Our target is a putative Se/S carrier protein-like domain-containing protein from Veillonella, and our starting design is a nanobody that rests all three CDR loops against the target's helices and an adjoining loop. Everything we say about structures and binding comes from computational prediction, not measurement.

The target sequence: MVGGEALENKKLLVVFTSYYFGDKADKLLTELEVPHQLMATPPELYDMCGLSVQIDPSIVEQVQTILKEHKISTSGLFWYEKGELAVPYKD

The starting nanobody: EVQLVESGGGLVQPGGSLRLSCAASGFTILAYIMSWVRQAPGKGLEWIGRISASGNTKYNPSLKSLVTISRDNSKNTLYLQMNSLRAEDTATYYCARRDVDFPFLPPDRLDGFDYWGQGTTVTVSS

This is the structural model for those sequences.
């Protein structure tokens, strides 16, 4: 397996600028019935908030729109698979 | 700034079908729970159903077989399809946006919606 196919099967991780925004995002996405999983931010993402939300890549645009519409501040978006280094999402 | 504008109402014969539209501006409908509500002449408001941000629908059980809610996110527009219309379906139909800055309330609570359209009137008559 070479490169890109592995990234296509990974989840996306939304990292927030604060615990407050991570908690707010979790509650908002739950109320809106948007699939997600709250989790601890992987250690390799140093200097970022310790609270993140994992989502399926197929809903990334909707989630970004929801977070922007509701003024929820994020630090970044990353491709994620347990045991692998997180890779910045581009696009 | 936030506006909801319903359209598609009118006179329809019993047994007919009608699709109502609700054009939204000032916000993105895919980021909210959107609902349809109706009010028959001289009656209270009756919740019809809602579509969640993820596209899941829920309906008033008494109307479930008669209605379908859908949306077109590229047009920022909500729809209500009504079939097999009867005289008792004569009403003003409203779309409404669920207020997500306050905890979820039961679907039939009026104070759970922060913006309403002006309504579109459907008259079912022969």
């Amino acid at each position: 397996m070479v490169g890109g196919e592995a990234l296509e099967n990974k989840k996306l991780l939304v990292v927030f600028t604060s615990y407050y925004f991570g908690d707010k995002a979790d509650k908002l996405l739950t109320e809106l019935e948007v699939p997600h999983q709250l989790m601890a931010t992987p250690p390799e993402l140093y200097d970022m908030c310790g609270l993140s939300v994992q989502i399926d890549p197929s809903i990334v645009e909707q989630v970004q729109t929801i977070l922007k519409e509701h003024k929820i501040s994020t630090s970044g978006l990353f491709w994620y698979e347990k045991g692998e280094l997180a890779v910045p999402y581009k696009d | 700034e936030v506006q909801l504008v319903e359209s598609g109402g009118g006179l329809v014969q019993p047994g007919g079908s009608l699709r109502l539209s609700c054009a939204a501006s000032g916000f993105t409908i895919l980021a909210y729970i959107m609902s349809w509500v109706r009010q028959a002449p001289g009656k209270g408001l009756e919740w019809i159903g809602r579509i969640s941000a993820s596209g899941n629908t829920k309906y008033n059980p008494s109307l479930k077989s008669l209605v379908t809610i859908s949306r077109d996110n590229s047009k920022n527009t909500l729809y209500l399809q009504m079939n097999s219309l009867r005289a008792e379906d004569t009403a003003t139909y409203y779309c409404a946006r669920r207020d997500v800055d306050f905890p979820f309330l039961p679907p039939d609570r009026l104070d759970g919606f922060d913006y309403w359209g002006q309504g579109t009137t459907v008259t079912v008559s022969s």

We number each chain sequentially, without an antibody scheme. In CDR1, Thr28, Leu30, Ala31 and Tyr32 lie along the target helix bearing Gln62, Thr65, Ile66, Glu69 and His70. CDR2 meets target Leu32 and Glu33, with Arg50 forming a salt bridge to the glutamate. In CDR3, Val100 leans on target Leu28 and His70. Each variant is made from the best nanobody so far, which we call the parent sequence.

## Ser54Gly

We begin with Ser54Gly in CDR2, where the serine hydrogen-bonds to the backbone of target Glu33. Per the model, this mutation probably boosts affinity greatly, and we carry it forward. Gly54 and Ala53 now both make backbone-to-backbone hydrogen bonds with target Leu32, and binder Ile33 packs against that leucine, although Leu30, Tyr32 and Val100 give up some packing. Having no side chain, glycine plausibly lets the two backbones draw together.

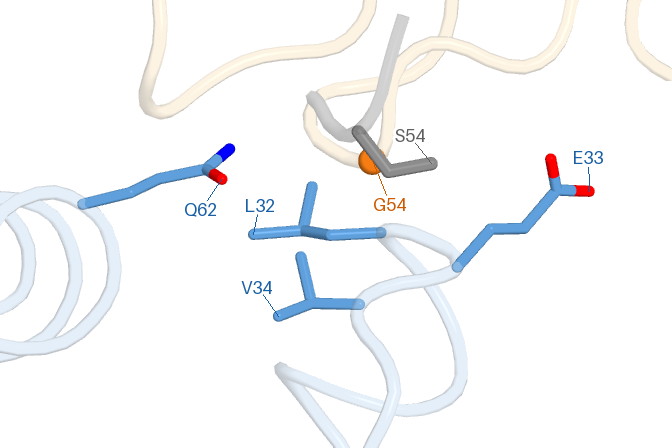
Ser54Gly near target Leu32 and Glu33, with the old side chain gray, the new residue orange and the target's residues blue. Each close-up shows one of several predicted models, with close polar atoms joined by dashes; a bond that most other predictions lack is treated as absent in the text.

## Gly54His

Gly54His puts a ring where the backbone has just met target Leu32. This variant is one to drop: it is predicted to bind far worse. No reliable pose emerges, so we can only suspect that histidine lacks room.

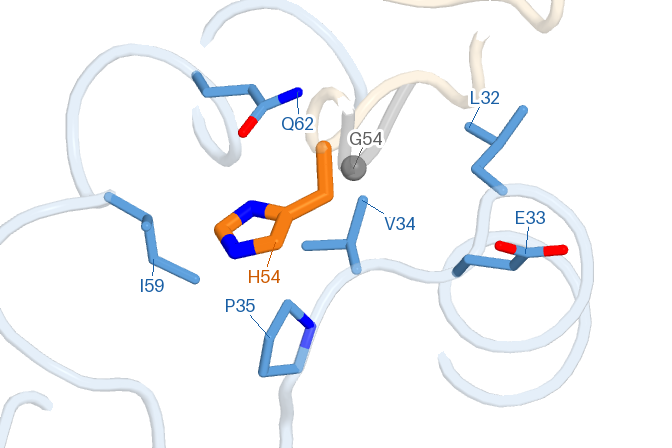
Gly54His near target Leu32, Val34 and Gln62.

## Ser52Lys

The binder is next altered by Ser52Lys, replacing a serine that touches and hydrogen-bonds to target Glu33. Its predicted grip loosens. The lysine reaches target Leu32 and the Glu31 backbone and forms a salt bridge with Glu33, but binder Arg50 loses its own. The new charge seems to displace an existing partner.

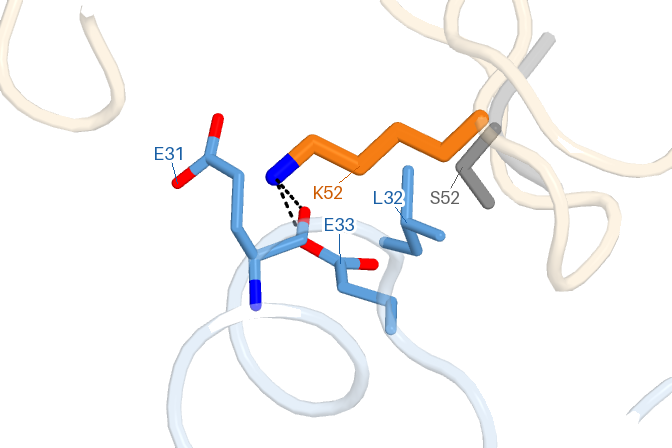
Ser52Lys beside target Glu31, Leu32 and Glu33.

## Leu30Phe

In CDR1, Leu30Phe enlarges a residue that meets target Gln62 through packing and a backbone hydrogen bond. Once it is made, the modelled interaction is strengthened, and Phe30 joins the parent sequence. The ring keeps those contacts and also reaches target Thr65, while binder Ala31 slips off target Glu69. Broader coverage of the helix is the likely benefit.

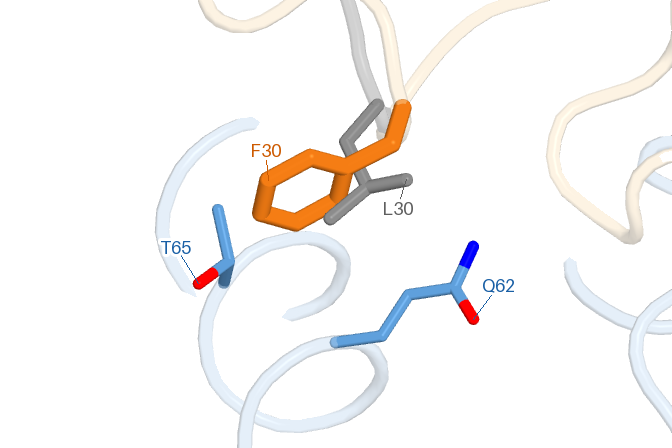
Leu30Phe beside target Gln62 and Thr65.

## Thr28Arg

Thr28Arg replaces a threonine that rests on target Thr65 and hydrogen-bonds to Glu69 through both backbone and side chain. So, variant versus parent sequence: predicted binding is about the same, and threonine stays. Arginine retains the packing and the backbone bond, suggesting that the side-chain bond is dispensable.

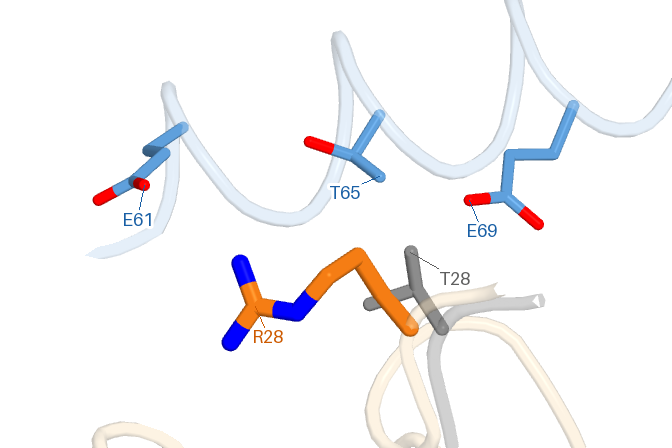
Thr28Arg near target Glu61, Thr65 and Glu69.

## Pro103His

Over in CDR3, Pro103His changes a residue that only grazes target Glu31. With histidine installed, we expect an equivalent binder, so proline remains. Histidine's contact is just as faint, which may be why the swap matters so little.

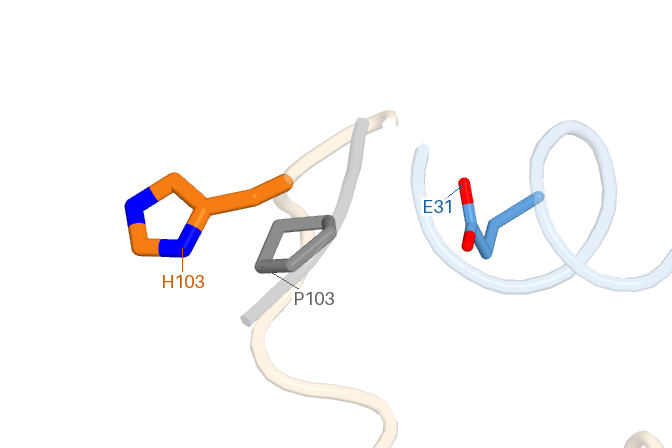
Pro103His near target Glu31.

## Gly54Ile

Gly54Ile adds a branched side chain at the backbone contact with target Leu32. Per the model, it probably lowers affinity sharply. Isoleucine packs against target Val34 and Pro35, and other packing appears, but the bond to Leu32 disappears, as do hydrogen bonds from binder Phe30, Tyr32 and Ser52. Serine, histidine and isoleucine all trail glycine, suggesting that a side chain here obstructs the close fit.

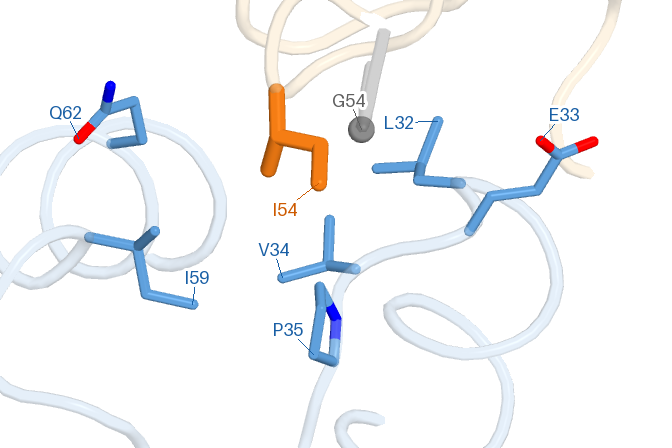
Gly54Ile near target Leu32, Val34 and Pro35.

## Phe30Val

Phe30Val shrinks the residue spanning target Gln62 and Thr65. We drop this variant, since it is predicted to bind worse. Valine holds Gln62 but appears too short to reach Thr65, and binder Ala31's renewed contact with target Glu69 evidently does not compensate.

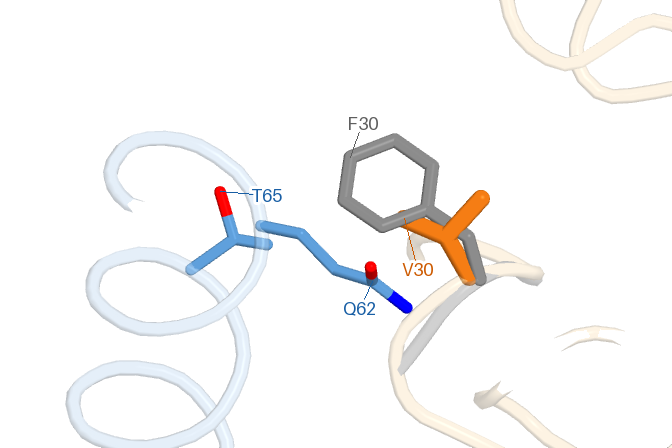
Phe30Val beside target Gln62 and Thr65.

## Phe27Met + Asp99Lys

Now the binder is altered by Phe27Met + Asp99Lys. Phe27 merely brushes target Glu69, and Asp99 has no lasting target contact. The computed grip tightens, and both mutations are carried forward. Neither new residue engages the target more closely, though binder Tyr32 regains packing against Glu69. The contacts do not really explain the gain, and we cannot credit either mutation alone.

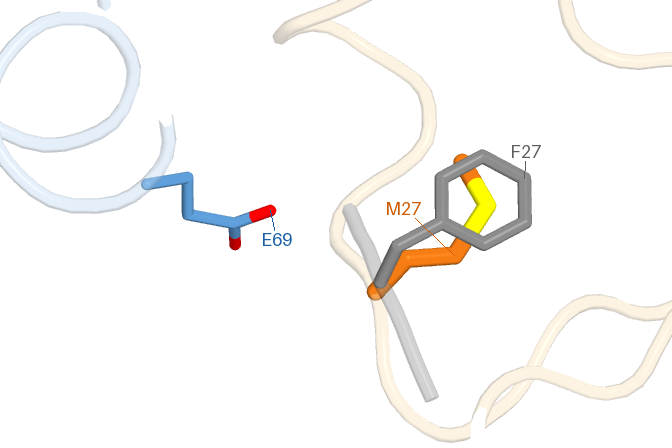
Phe27Met near target Glu69.

## Phe30Gln + Phe104Tyr

Phe30Gln + Phe104Tyr changes the ring on target Gln62 and Thr65 and another on target Glu31. Once both are made, the predicted interaction is undermined. Tyr104 packs as before, but Gln30 misses Thr65, as valine did. Binder Asp101 gains a backbone hydrogen bond to Glu31 while bringing like charges together. Lost packing, repulsion or both could be responsible.

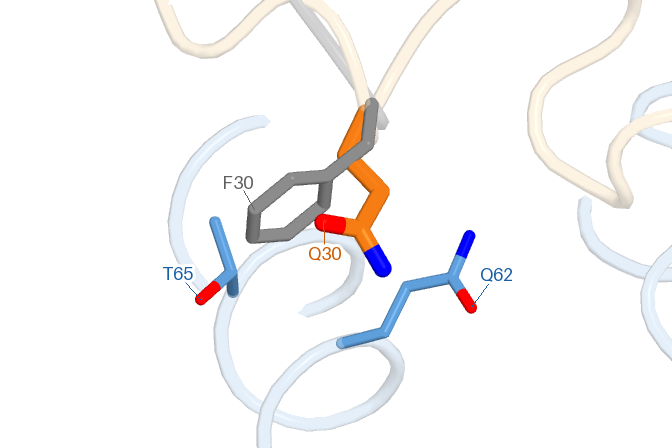
Phe30Gln beside target Gln62 and Thr65.

## Thr28His + Ala31Trp

Consider Thr28His + Ala31Trp. Thr28 holds target Thr65 and Glu69, while Ala31 nestles against Ile66 and bonds through its backbone to His70. Against the parent sequence, this variant is predicted to bind far more weakly. There is no trustworthy pose to inspect. Tryptophan may overfill the alanine's space, though histidine could contribute.

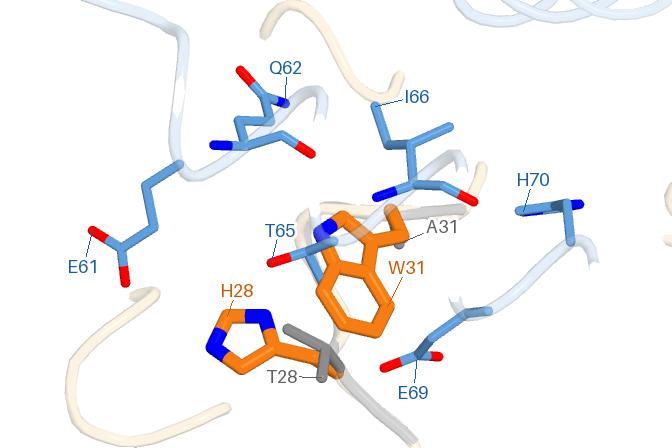
Thr28His + Ala31Trp laid onto the parent sequence's pose, near target Thr65, Ile66, Glu69 and His70.

## Val100Pro + Phe102Leu

Val100Pro + Phe102Leu changes a valine touching target Leu28 and His70 and a ring lying on target Lys24, Lys27 and Leu28. With these installed, we expect an inferior binder. Pro100 keeps only His70, and Leu102 finds no consistent partner. The likely cost is hydrophobic packing around Leu28, which both positions surrender.

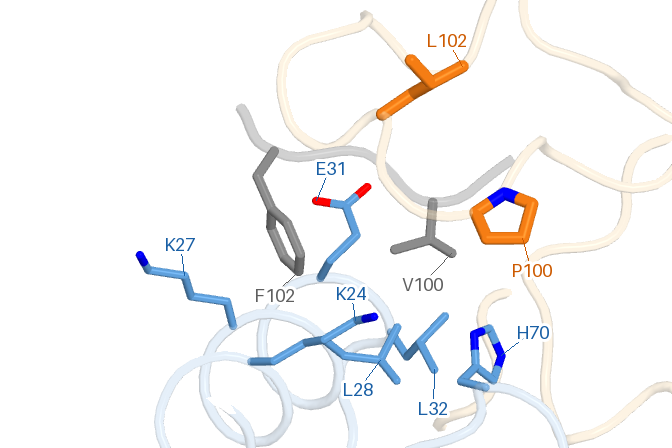
Val100Pro + Phe102Leu near target Lys24, Lys27, Leu28 and His70.

## Thr28Gln + Asn56Ser

Thr28Gln + Asn56Ser replaces the threonine on target Thr65 and Glu69, along with an asparagine that packs against and hydrogen-bonds to target Glu33. Per the model, the pair probably lowers affinity a great deal. Gln28 still touches Thr65 but loses both bonds to Glu69, including the backbone bond that arginine preserved. Ser56 keeps its hydrogen bond without the packing. Either loss might matter.

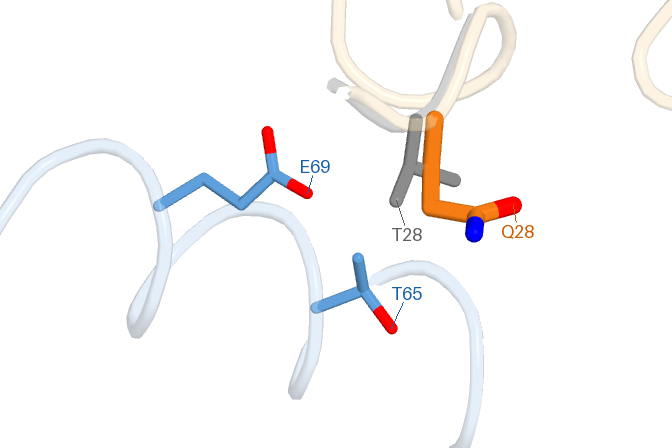
Thr28Gln beside target Thr65 and Glu69.

## Tyr32Trp + Asp101Gly

In Tyr32Trp + Asp101Gly, the outgoing tyrosine hydrogen-bonds to target Glu69 and rests on it and His70, while the aspartate has no stable contact. This variant is a keeper, predicted to bind better, and becomes the parent sequence. Trp32 retains the Glu69 bond and His70 packing, and Gly101 adds a backbone hydrogen bond to target Glu31. Removing the acid may allow that approach without repulsion, but the two mutations' effects cannot be separated.

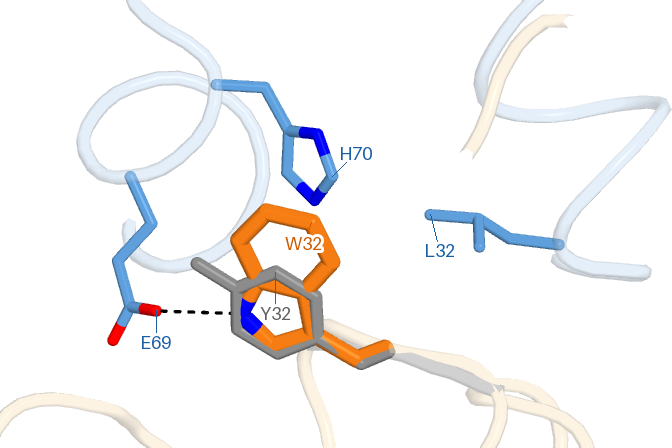
Tyr32Trp near target Leu32, Glu69 and His70.

## Ser52Asn

The binder is altered by Ser52Asn, again at the serine bonded to target Glu33. Its predicted grip loosens markedly. Like lysine, asparagine reaches target Leu32 and the Glu31 backbone. It touches Glu33 without the hydrogen bond, and binder Ala53 loses its backbone bond to Leu32. Both replacements suggest that larger residues here disturb their neighbors.

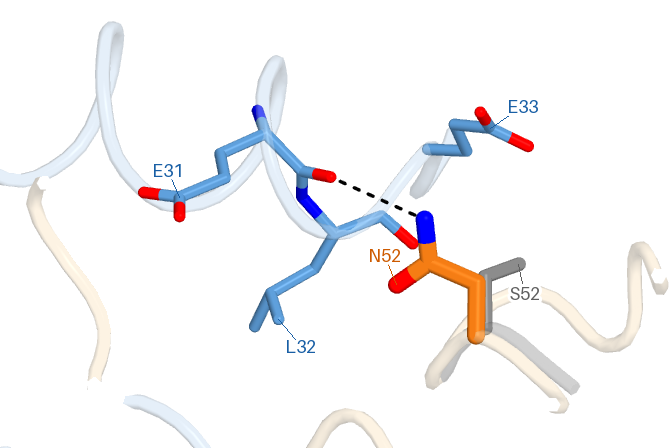
Ser52Asn beside target Glu31, Leu32 and Glu33.

## Gly101Ala + Pro103Ala

Gly101Ala + Pro103Ala changes two partners of target Glu31, the glycine bonding to it and the proline now packing against it. Once these mutations are made, the modelled interaction is weakened. Both alanines only skim Glu31, although binder Trp32 and Phe102 gain packing elsewhere. Glycine and proline may together support the loop shape that this contact needs.

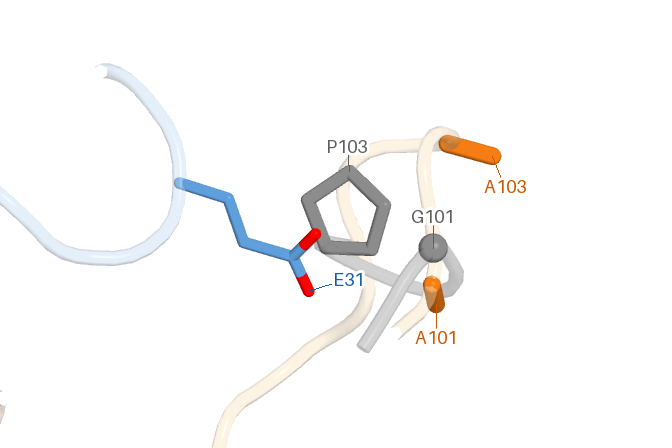
Gly101Ala + Pro103Ala near target Glu31.

## Lys58Ile

Lys58Ile removes a CDR2 charge that scarcely reaches target Glu33. Variant versus parent sequence: they are predicted to bind about equally, and lysine stays. Isoleucine makes no persistent contact, consistent with a position at the fringe of the interface.

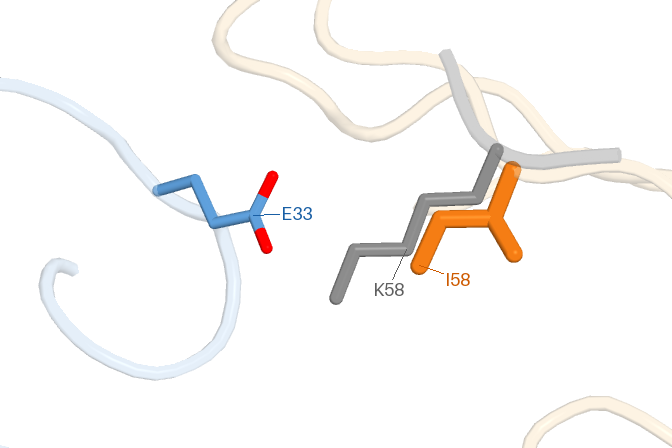
Lys58Ile near target Glu33.

## What this target wants

The best design carries Phe27Met + Leu30Phe + Tyr32Trp + Ser54Gly + Asp99Lys + Asp101Gly. It is predicted to bind far better than the start, with a confidently modelled interface.

Its sequence: EVQLVESGGGLVQPGGSLRLSCAASGMTIFAWIMSWVRQAPGKGLEWIGRISAGGNTKYNPSLKSLVTISRDNSKNTLYLQMNSLRAEDTATYYCARRKVGFPFLPPDRLDGFDYWGQGTTVTVSS

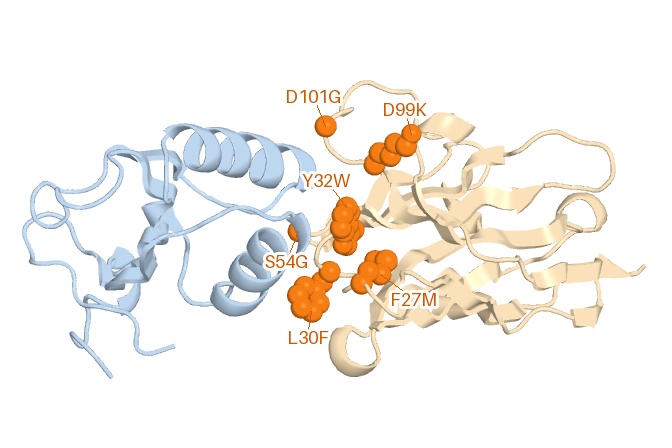
The whole final complex, with the target pale blue, the binder pale orange and side chains that differ from the start as orange spheres.

In CDR2, the predictions favor a close backbone fit of Ala53 and Gly54 against target Leu32, with glycine well ahead of every alternative tried. Target Glu33 is held by the positive Arg50 and the polar Ser52 and Asn56, and position 52 does best kept small.

In CDR1, they favor an aromatic ring at position 30 spanning target Gln62 and Thr65, and a residue at 28 that preserves the backbone bond to Glu69. The best design also keeps a small Ala31 against target Ile66 and a hydrogen-bonding aromatic at 32 beside Glu69 and His70.

In CDR3, they favor hydrophobic Val100 and Phe102 near target Leu28, with Gly101 and Pro103 at target Glu31, though that evidence comes from paired mutations and Phe102 is not a steady contact in the final complex. They argue against bulk at binder positions 52 and 54, against losing reach at 30, and, more tentatively, against a large residue at 31 or an acid facing target Glu31.